The target was a DUF952 domain-containing protein from Dikarya.

Target sequence: MAEPDPLKPTYVYKLTPSTTPPPSPLPSILPVSPLDRSSGFIHLSTSLQVLNTLKFFFPSDPKVFVLRIPYSGDVEKNIRWEDPKAEVCGPRGGEGMFPHLYNGLKLGEDEVDSVRVLERDLDKEDGWEEALKNAEGWLVY

Starting binder sequence: GSEEELQALWELFESGYYAYMRRMAELRRNGNATAEAEERVERAFREFQEEFRAALRRWKEENQ

A model of the two together, with the target as the first chain:
């Protein structure tokens, strides 16, 4: 299976643990995660990157909140597509490039258009695969 | 501190994922994408995931 050509995504996604559920309705600025504070930018995922992020960072979580963020306007202008150490910029959606949002750590109602809960069966090895299949119509590239 | 260690774990995850994507892409571009070659790359990635999960668990135990 060849890797997909670099493409402009429609959305990018922020995964948050169920222990810090986003308030409903969303505030203008959500509390900054320890990861993003330490990095100096907001870590985001494309729809193609979500599964592995879940499997690696949320292996023991029964559910995760996902914030869907349109890739347009100020968000698009402030995303850098970078390698893991933020040392090289690459093409949008490129092989091994991760979307990092450099907007002063602002994430809230102005950026997010939808919030979804992903729930998985902790007893299944492929529980996140099932959760994503159930969300496939929402989790658009 | 613990936030910096979490950032280091995140960078480790992304680096392993980056390497996996690059290896698969190289197989495809070079015409070497046999089932056996792809399985070797997939197995390496699963082994990395297991090691990563252990590291993340240790971080959580030390910081909770």
């Amino acid at each position: 299976m060849a890797e997909p050509d670099p493409l402009k995504p429609t959305y990018v996604y922020k995964l948050t643990p169920s222990t810090t559920p986003p308030p409903s309705p969303l505030p203008s600025i959500l509390p900054v995660s320890p990861l993003d504070r330490s990095s100096g930018f907001i870590h985001l995922s494309t729809s193609l990157q979500v599964l592995n992020t879940l499997k690696f960072f949320f292996p023991s979580d029964p559910k995760v909140f996902v914030l869907r963020i349109p890739y347009s306007g100020d968000v698009e202008k402030n995303i850098r597509w970078e390698d893991p150490k933020a040392e090289v910029c690459g093409p949008r959606g490129g092989e091994g490039m991760f979307p990092h949002l450099y907007n002063g750590l602002k994430l809230g109602e102005d950026e997010v258009d939808s919030v979804r809960v992903l729930e998985r069966d902790l007893d299944k090895e492929d529980g996140w695969e099932e959760a994503l299949k159930n969300a496939e119509g929402w989790l658009v590239y | 501190g613990s936030e910096e260690e979490l950032q280091a774990l995140w960078e480790l995850f992304e680096s392993g994922y980056y390497a996996y994507m690059r290896r698969m892409a190289e197989l495809r571009r070079n015409g070497n994408a046999t089932a056996e070659a792809e399985e070797r790359v997939e197995r390496a990635f699963r082994e990395f995931q297991e090691e990563f999960r252990a590291a993340l668990r240790r971080w959580k135990e030390e910081n909770q």

All structures and binding outcomes described here were computed predictions rather than measurements.

## Design 1

In the Phe45→Trp, Arg53→Ala, Leu56→Phe variant, the predicted interaction was greatly weakened relative to the starting binder, which served as the first reference. Originally, these second-helix residues lay against the target's Asn52, Phe56, Phe57 and Pro59, and Arg53 hydrogen-bonded to the backbone of target Lys55. Alanine cannot supply that bond, but the variant had no reliable placement, and no single mutation could be blamed.

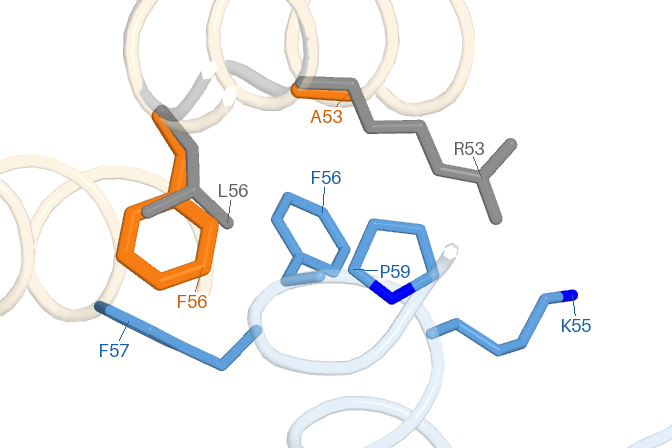
Arg53→Ala and Leu56→Phe overlaid on the earlier pose near target Lys55, Phe56, Phe57 and Pro59, with old side chains gray, new ones orange and target residues blue. Dashes in these pictures mark polar contacts in a single prediction; the text goes by what most predictions agree on, which may be fewer bonds.

## Design 2

The Gln49→Glu variant's predicted affinity was far lower than that of the reference. Binder Gln49, in the second helix, had rested on target Lys55 and Phe56. Its similarly sized, negatively charged replacement left the binding mode uncertain, which those contacts did not explain.

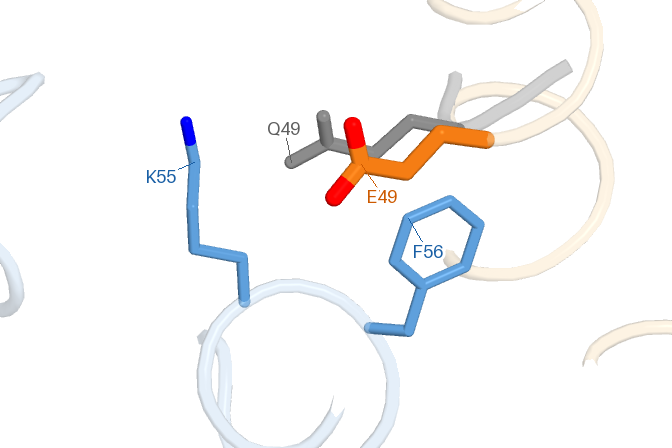
Gln49→Glu overlaid on the earlier pose beside target Lys55 and Phe56.

## Design 3

With Arg29→Asn, Glu38→Asn and Phe45→Leu, modelled affinity was sharply lowered. In the reference, first-helix Arg29 formed a salt bridge with target Glu95, while second-helix Glu38 had no stable contact. Losing that charge pair or the ring of Phe45 against target Phe56 may have mattered, but no dependable complex emerged.

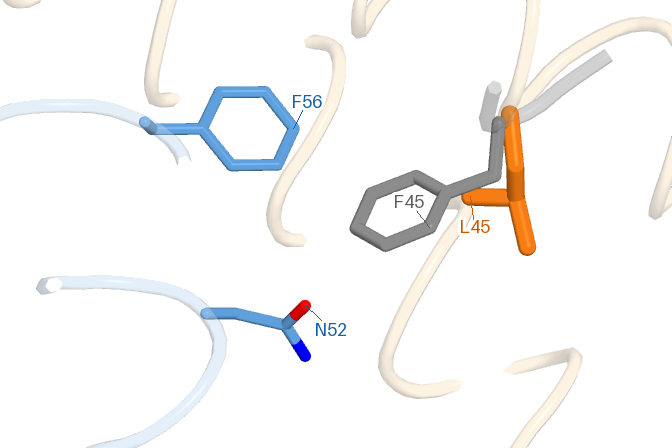
Phe45→Leu overlaid on the earlier pose beside target Asn52 and Phe56.

## Design 4

The Gln7→Ala variant gained predicted affinity and became the reference. First-helix Gln7 had hydrogen-bonded to target Ser38 and leaned on Ser39, whereas alanine only grazed these residues and Leu35. Further along, binder Tyr17 lost its hydrogen bond to the target's Leu48 backbone but reached Gly96, while binder Phe13 met target Phe98 and binder Glu14 bonded to target His100. The shorter side chain may have let the helix settle more favorably.

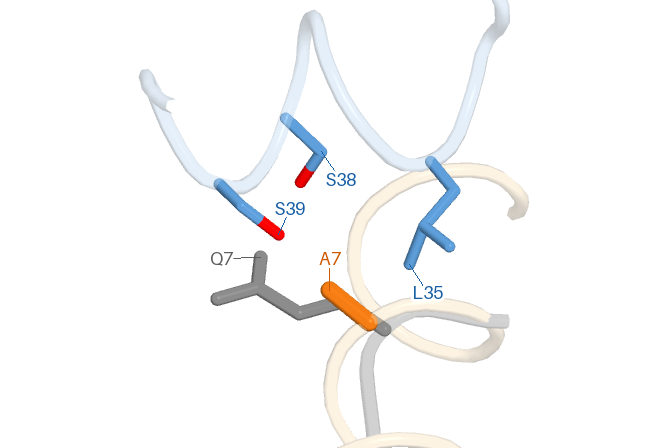
Gln7→Ala beside target Leu35, Ser38 and Ser39.

## Design 5

Carrying Ala7→Val and Met21→Val, the binder was predicted to bind more readily, and both first-helix mutations entered the reference. Val7 packed against target Ser38, and Val21 touched target Glu95 as well as the Gly96 that methionine had contacted. Compact branched side chains may have fitted these surfaces well, although their contributions were not separated. The gain came despite the loss of two polar links, from binder Glu3 to target Arg37 and binder Trp10 to target His43.

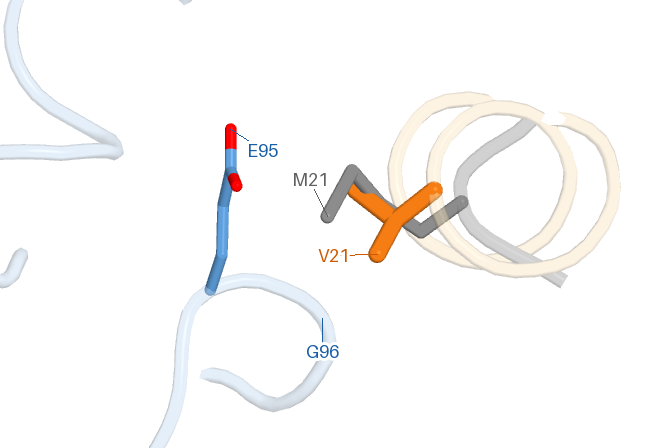
Met21→Val beside target Glu95 and Gly96.

## Design 6

In the Phe45→Trp, Gln49→Glu variant, the predicted interaction was essentially preserved, and the reference stood. Trp45 retained phenylalanine's packing and added a hydrogen bond to target Asn52. Glu49 lay on target Lys55 and Phe56 as glutamine had, so its earlier cost apparently depended on the surrounding sequence.

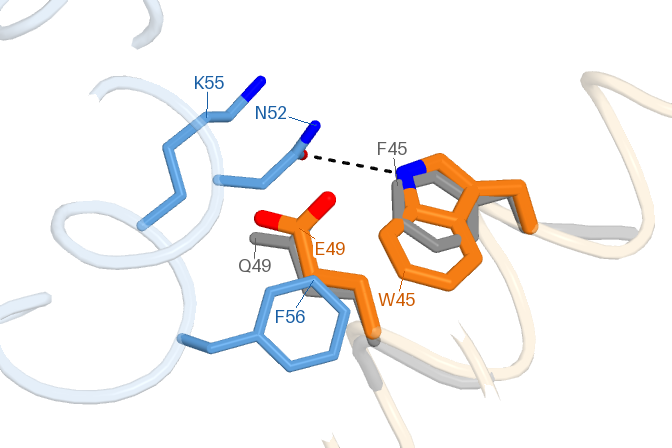
Phe45→Trp and Gln49→Glu beside target Asn52, Lys55 and Phe56.

## Design 7

With Phe45→Trp alone, computed affinity was about the same as that of the reference, which was retained. The indole again bonded to target Asn52, and binder Glu3 regained its salt bridge to target Arg37. Such exposed polar interactions compete with water, which may explain why they added little.

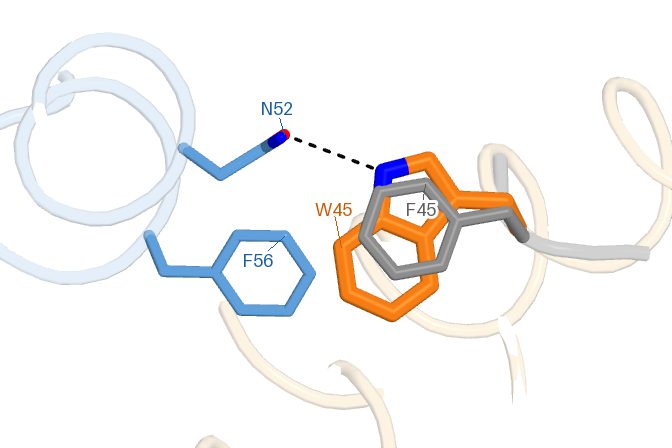
Phe45→Trp beside target Asn52 and Phe56.

## Design 8

Glu3→Gln neither raised nor lowered predicted affinity appreciably and was not adopted. Both side chains, near the start of the first helix, rested on target Pro34, suggesting that the charge was dispensable.

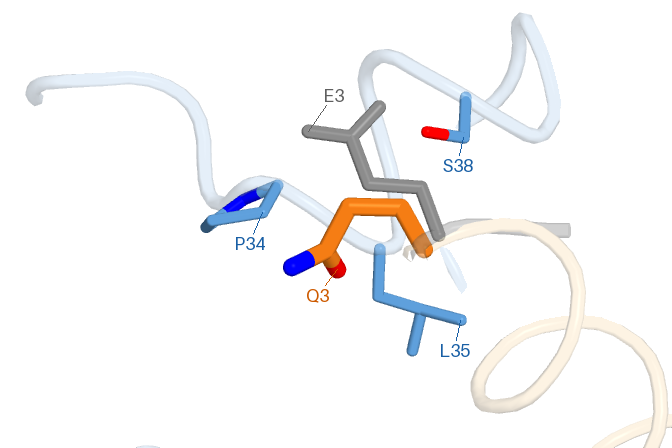
Glu3→Gln near target Pro34, Leu35 and Ser38.

## Design 9

The Phe13→Asn variant lost much of its predicted affinity. In the first helix, Phe13 had nestled among target Asn52, Thr53, Phe56, Phe57 and Phe98. Asparagine hydrogen-bonded to Asn52 and still touched Phe56 and Phe57, but no longer packed on Thr53 or Phe98, and binder Glu14 lost its bond to target His100. A small amide evidently could not replace a ring in this largely aromatic site.

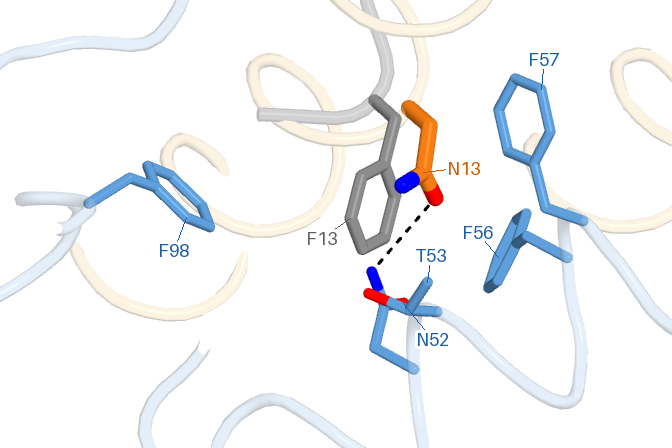
Phe13→Asn among target Asn52, Thr53, Phe56, Phe57 and Phe98.

## Design 10

Bearing Trp10→Gln and Phe45→Trp, the binder was expected to bind about as before, leaving the reference unchanged. First-helix Gln10 kept tryptophan's contacts with target Leu35 and Phe57, gave up Thr53 and hydrogen-bonded to His43. Trp45 behaved as it had alone, so the polar contact at position 10 may have offset the lost bulk.

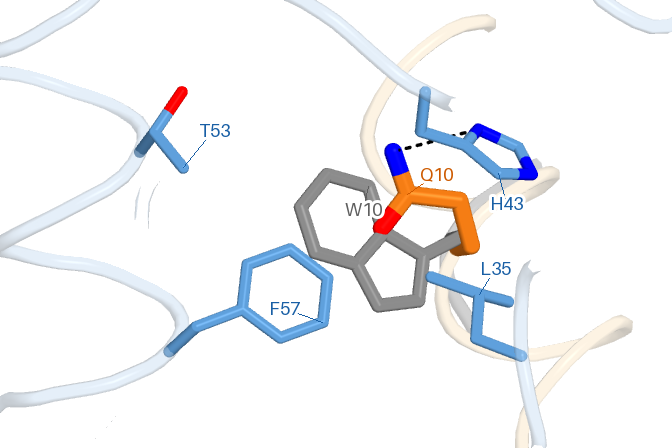
Trp10→Gln among target Leu35, His43, Thr53 and Phe57.

## Design 11

In the Gln49→Glu variant of the current reference, the modelled interaction was largely unaltered, and the mutation was set aside. Glutamate kept the packing against target Lys55 and Phe56 but formed no salt bridge with the lysine. Its charge thus offered no apparent advantage.

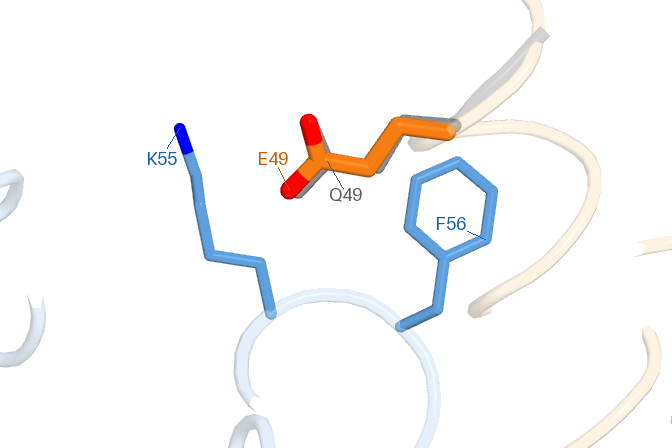
Gln49→Glu beside target Lys55 and Phe56.

## Design 12

The Phe48→Ile, Leu56→Glu variant's predicted affinity was much lower than that of the reference. These second-helix residues had covered target Phe56 and Phe57, respectively. No convincing complex was obtained, plausibly because a ring was removed and a carboxylate introduced against a nonpolar surface.

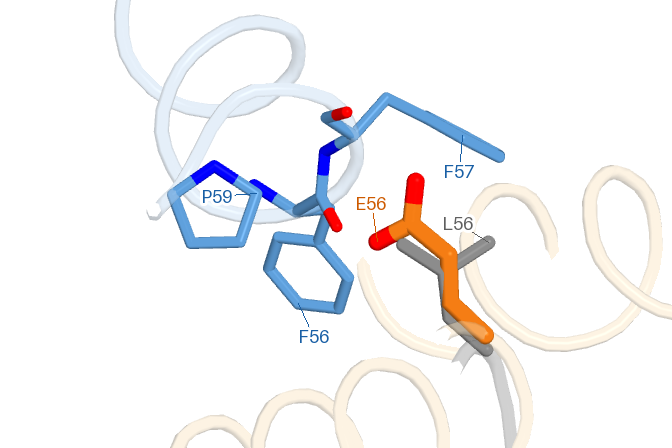
Leu56→Glu overlaid on the earlier pose near target Phe56, Phe57 and Pro59.

## Design 13

Together, Glu3→Asp, Glu14→Asp and Leu56→Val lowered computed affinity severely. First-helix Glu14 had lain against target Pro84 and Phe98 while bonding to His100, and binder Glu3 and Leu56 had touched target Pro34 and Phe57. Each replacement was shorter and less favorable to helix formation. Either property might explain why the binder found no well-defined position.

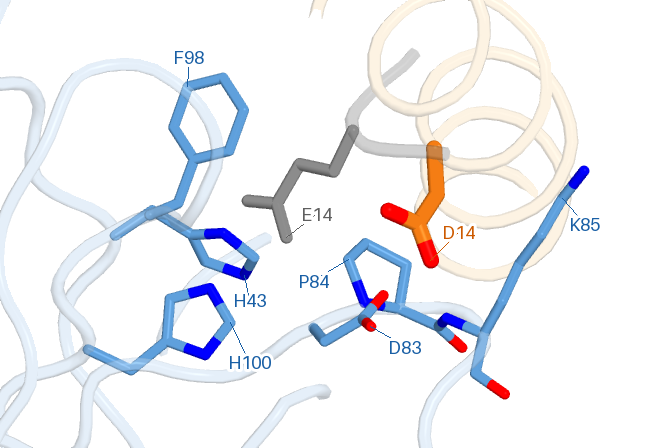
Glu14→Asp overlaid on the earlier pose near target His43, Pro84, Phe98 and His100.

## Design 14

The Glu3→Phe, Glu14→Asn, Gln49→Trp variant suffered a large loss of predicted affinity. Bulky rings replaced polar residues facing target Pro34 and Lys55, and Asn14 lacked the length and charge that glutamate had presented to target His100. With no trustworthy pose, these effects could not be distinguished.

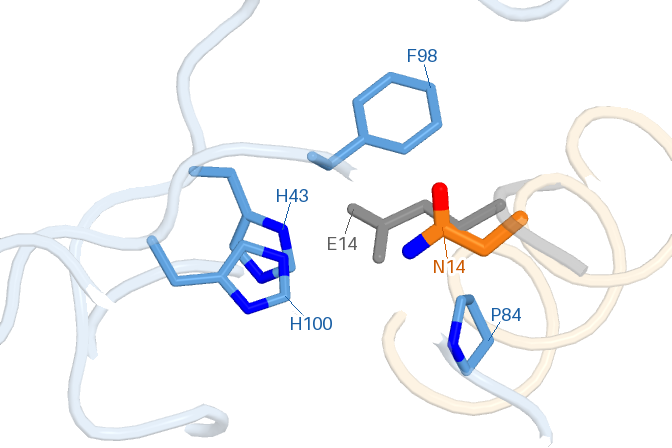
Glu14→Asn overlaid on the earlier pose near target His43, Pro84, Phe98 and His100.

## Design 15

With Trp10→Gln, Gln49→Glu and Leu56→Tyr, the binder was predicted to bind more readily and became the reference. Gln10 again bonded to target His43, Glu49 kept glutamine's contacts, and Tyr56 took leucine's place against target Phe57. Binder Glu11 also met target Pro84. The first two mutations had been tolerated without benefit on the previous reference, making aromatic packing by Tyr56 a plausible contributor, but it was never tested alone.

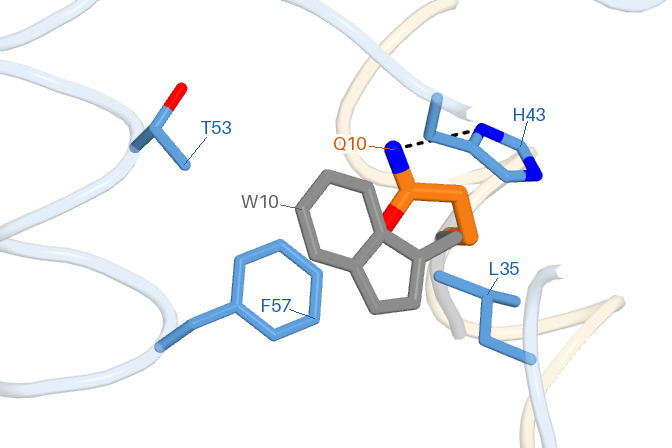
Trp10→Gln among target Leu35, His43, Thr53 and Phe57.

## Design 16

In the Arg29→Asn variant, the predicted interaction was roughly maintained, and the reference was kept. Neither side chain made a lasting target contact. The starting binder's salt bridge to target Glu95 had already disappeared, presumably leaving little to lose.

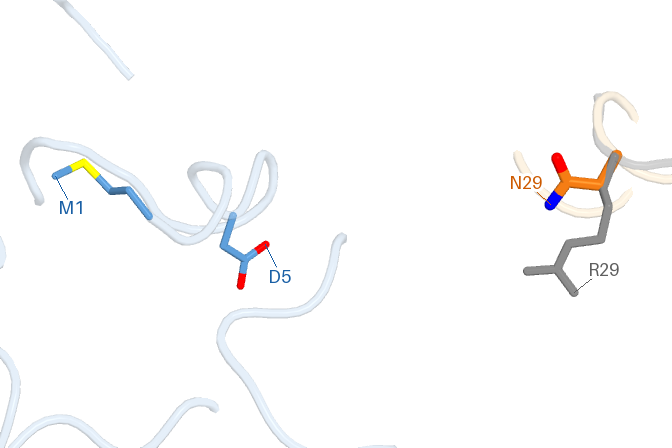
Arg29→Asn with target Met1 and Asp5.

## Design 17

The Glu11→Gln, Phe48→Thr, Phe52→Ile variant's modelled affinity fell far below that of the reference. First-helix Gln11 and second-helix Thr48 only brushed target Pro84 and Phe56, respectively, where their predecessors had packed. Ile52, also in the second helix, still contacted target Phe56 and Phe57, but binder Gln10 lost Phe57. Thinner coverage of these two target rings was a likely, though unisolated, cause.

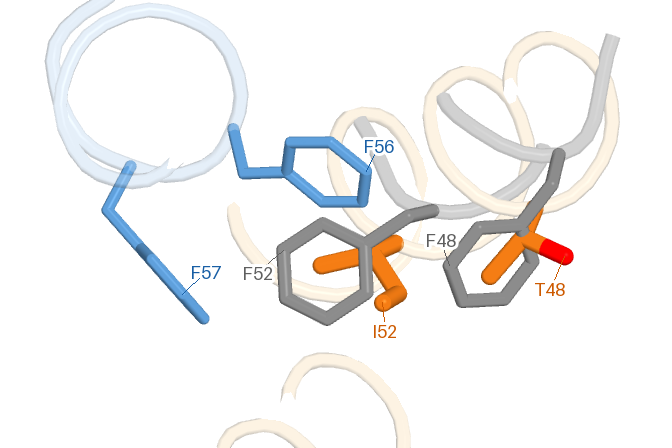
Phe52→Ile and Phe48→Thr beside target Phe56 and Phe57.

## Design 18

Combining Phe13→Pro, Glu14→Ser and Arg53→Lys reduced predicted affinity drastically. No reliable binding mode remained. Proline removed the ring from the target's aromatic site and could have distorted the helix. Serine was probably too short for Glu14's bonds to target His43 and His100, and lysine may not have reproduced arginine's bond to the target backbone.

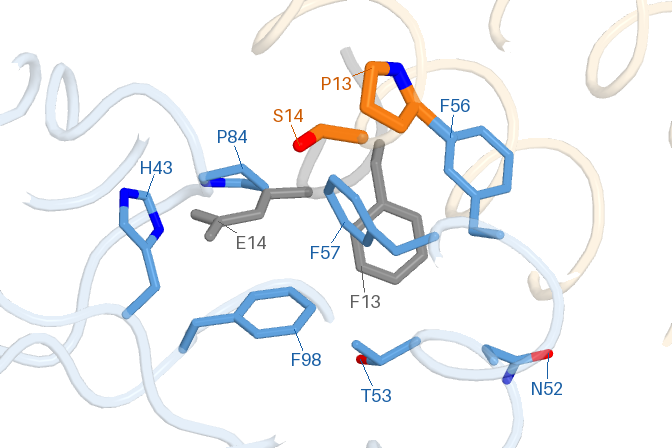
Phe13→Pro and Glu14→Ser near target His43, Phe56, Phe57, Pro84 and Phe98.

## Design 19

The Glu3→Pro, Glu14→Met, Arg53→Met variant lost substantial predicted affinity. Glu3 had only skimmed the target, whereas Glu14 had bonded to target His43 and His100, and Arg53 to the backbone of target Lys55. Methionine offered length without comparable hydrogen bonding, a possible reason why this binder could not be placed with confidence.

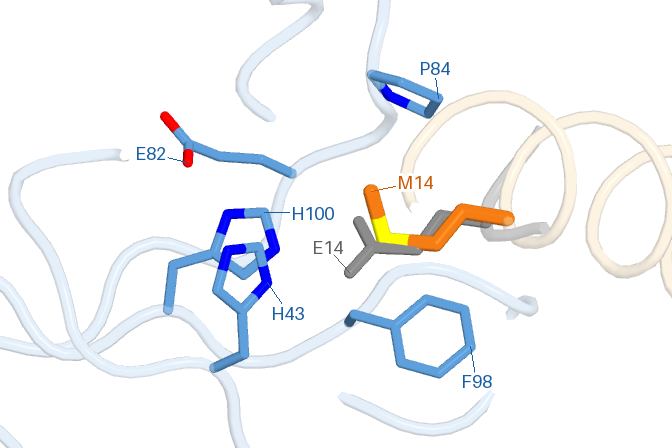
Glu14→Met overlaid on the earlier pose near target His43, Glu82, Pro84, Phe98 and His100.

## The final binder

Design 15 was the best overall, combining Gln7→Val, Trp10→Gln, Met21→Val, Gln49→Glu and Leu56→Tyr. Its interface was modelled with confidence, and its predicted affinity far exceeded that of the starting binder.

Final sequence: GSEEELVALQELFESGYYAYVRRMAELRRNGNATAEAEERVERAFREFEEEFRAAYRRWKEENQ

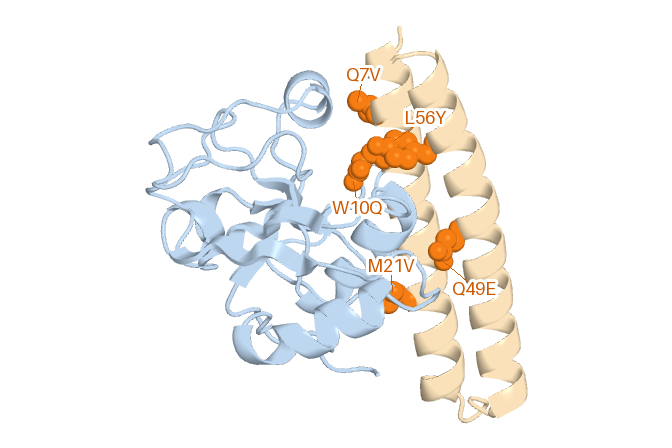
The final complex, with the target pale blue, the binder pale orange and side chains that differ from the start as orange spheres.

## What the predictions favored

The predictions favored aromatic coverage of target Phe56 and Phe57, supplied by binder Phe13, Phe45, Phe48, Phe52 and Tyr56. The evidence was clearest for Phe13, which also reached target Phe98, while position 45 accepted tryptophan without gain. Compact nonpolar side chains were favored at binder position 7, facing target Ser38, and valine suited position 21, facing target Glu95 and Gly96.

The preferred polar contacts joined binder Glu14 to target His43 and His100, and binder Arg53 to the target's Lys55 backbone. Every design that replaced either residue fared far worse, although each carried other mutations. Binder position 10 accepted glutamine or tryptophan, position 49 tolerated glutamate in the later references, and the charges at positions 3 and 29 appeared expendable.

The predictions argued against shrinking the binder's aromatic residues, placing small polar or acidic groups against the target's phenylalanines, and shortening or neutralizing Glu14. An added hydrogen bond was not in itself enough to improve a design.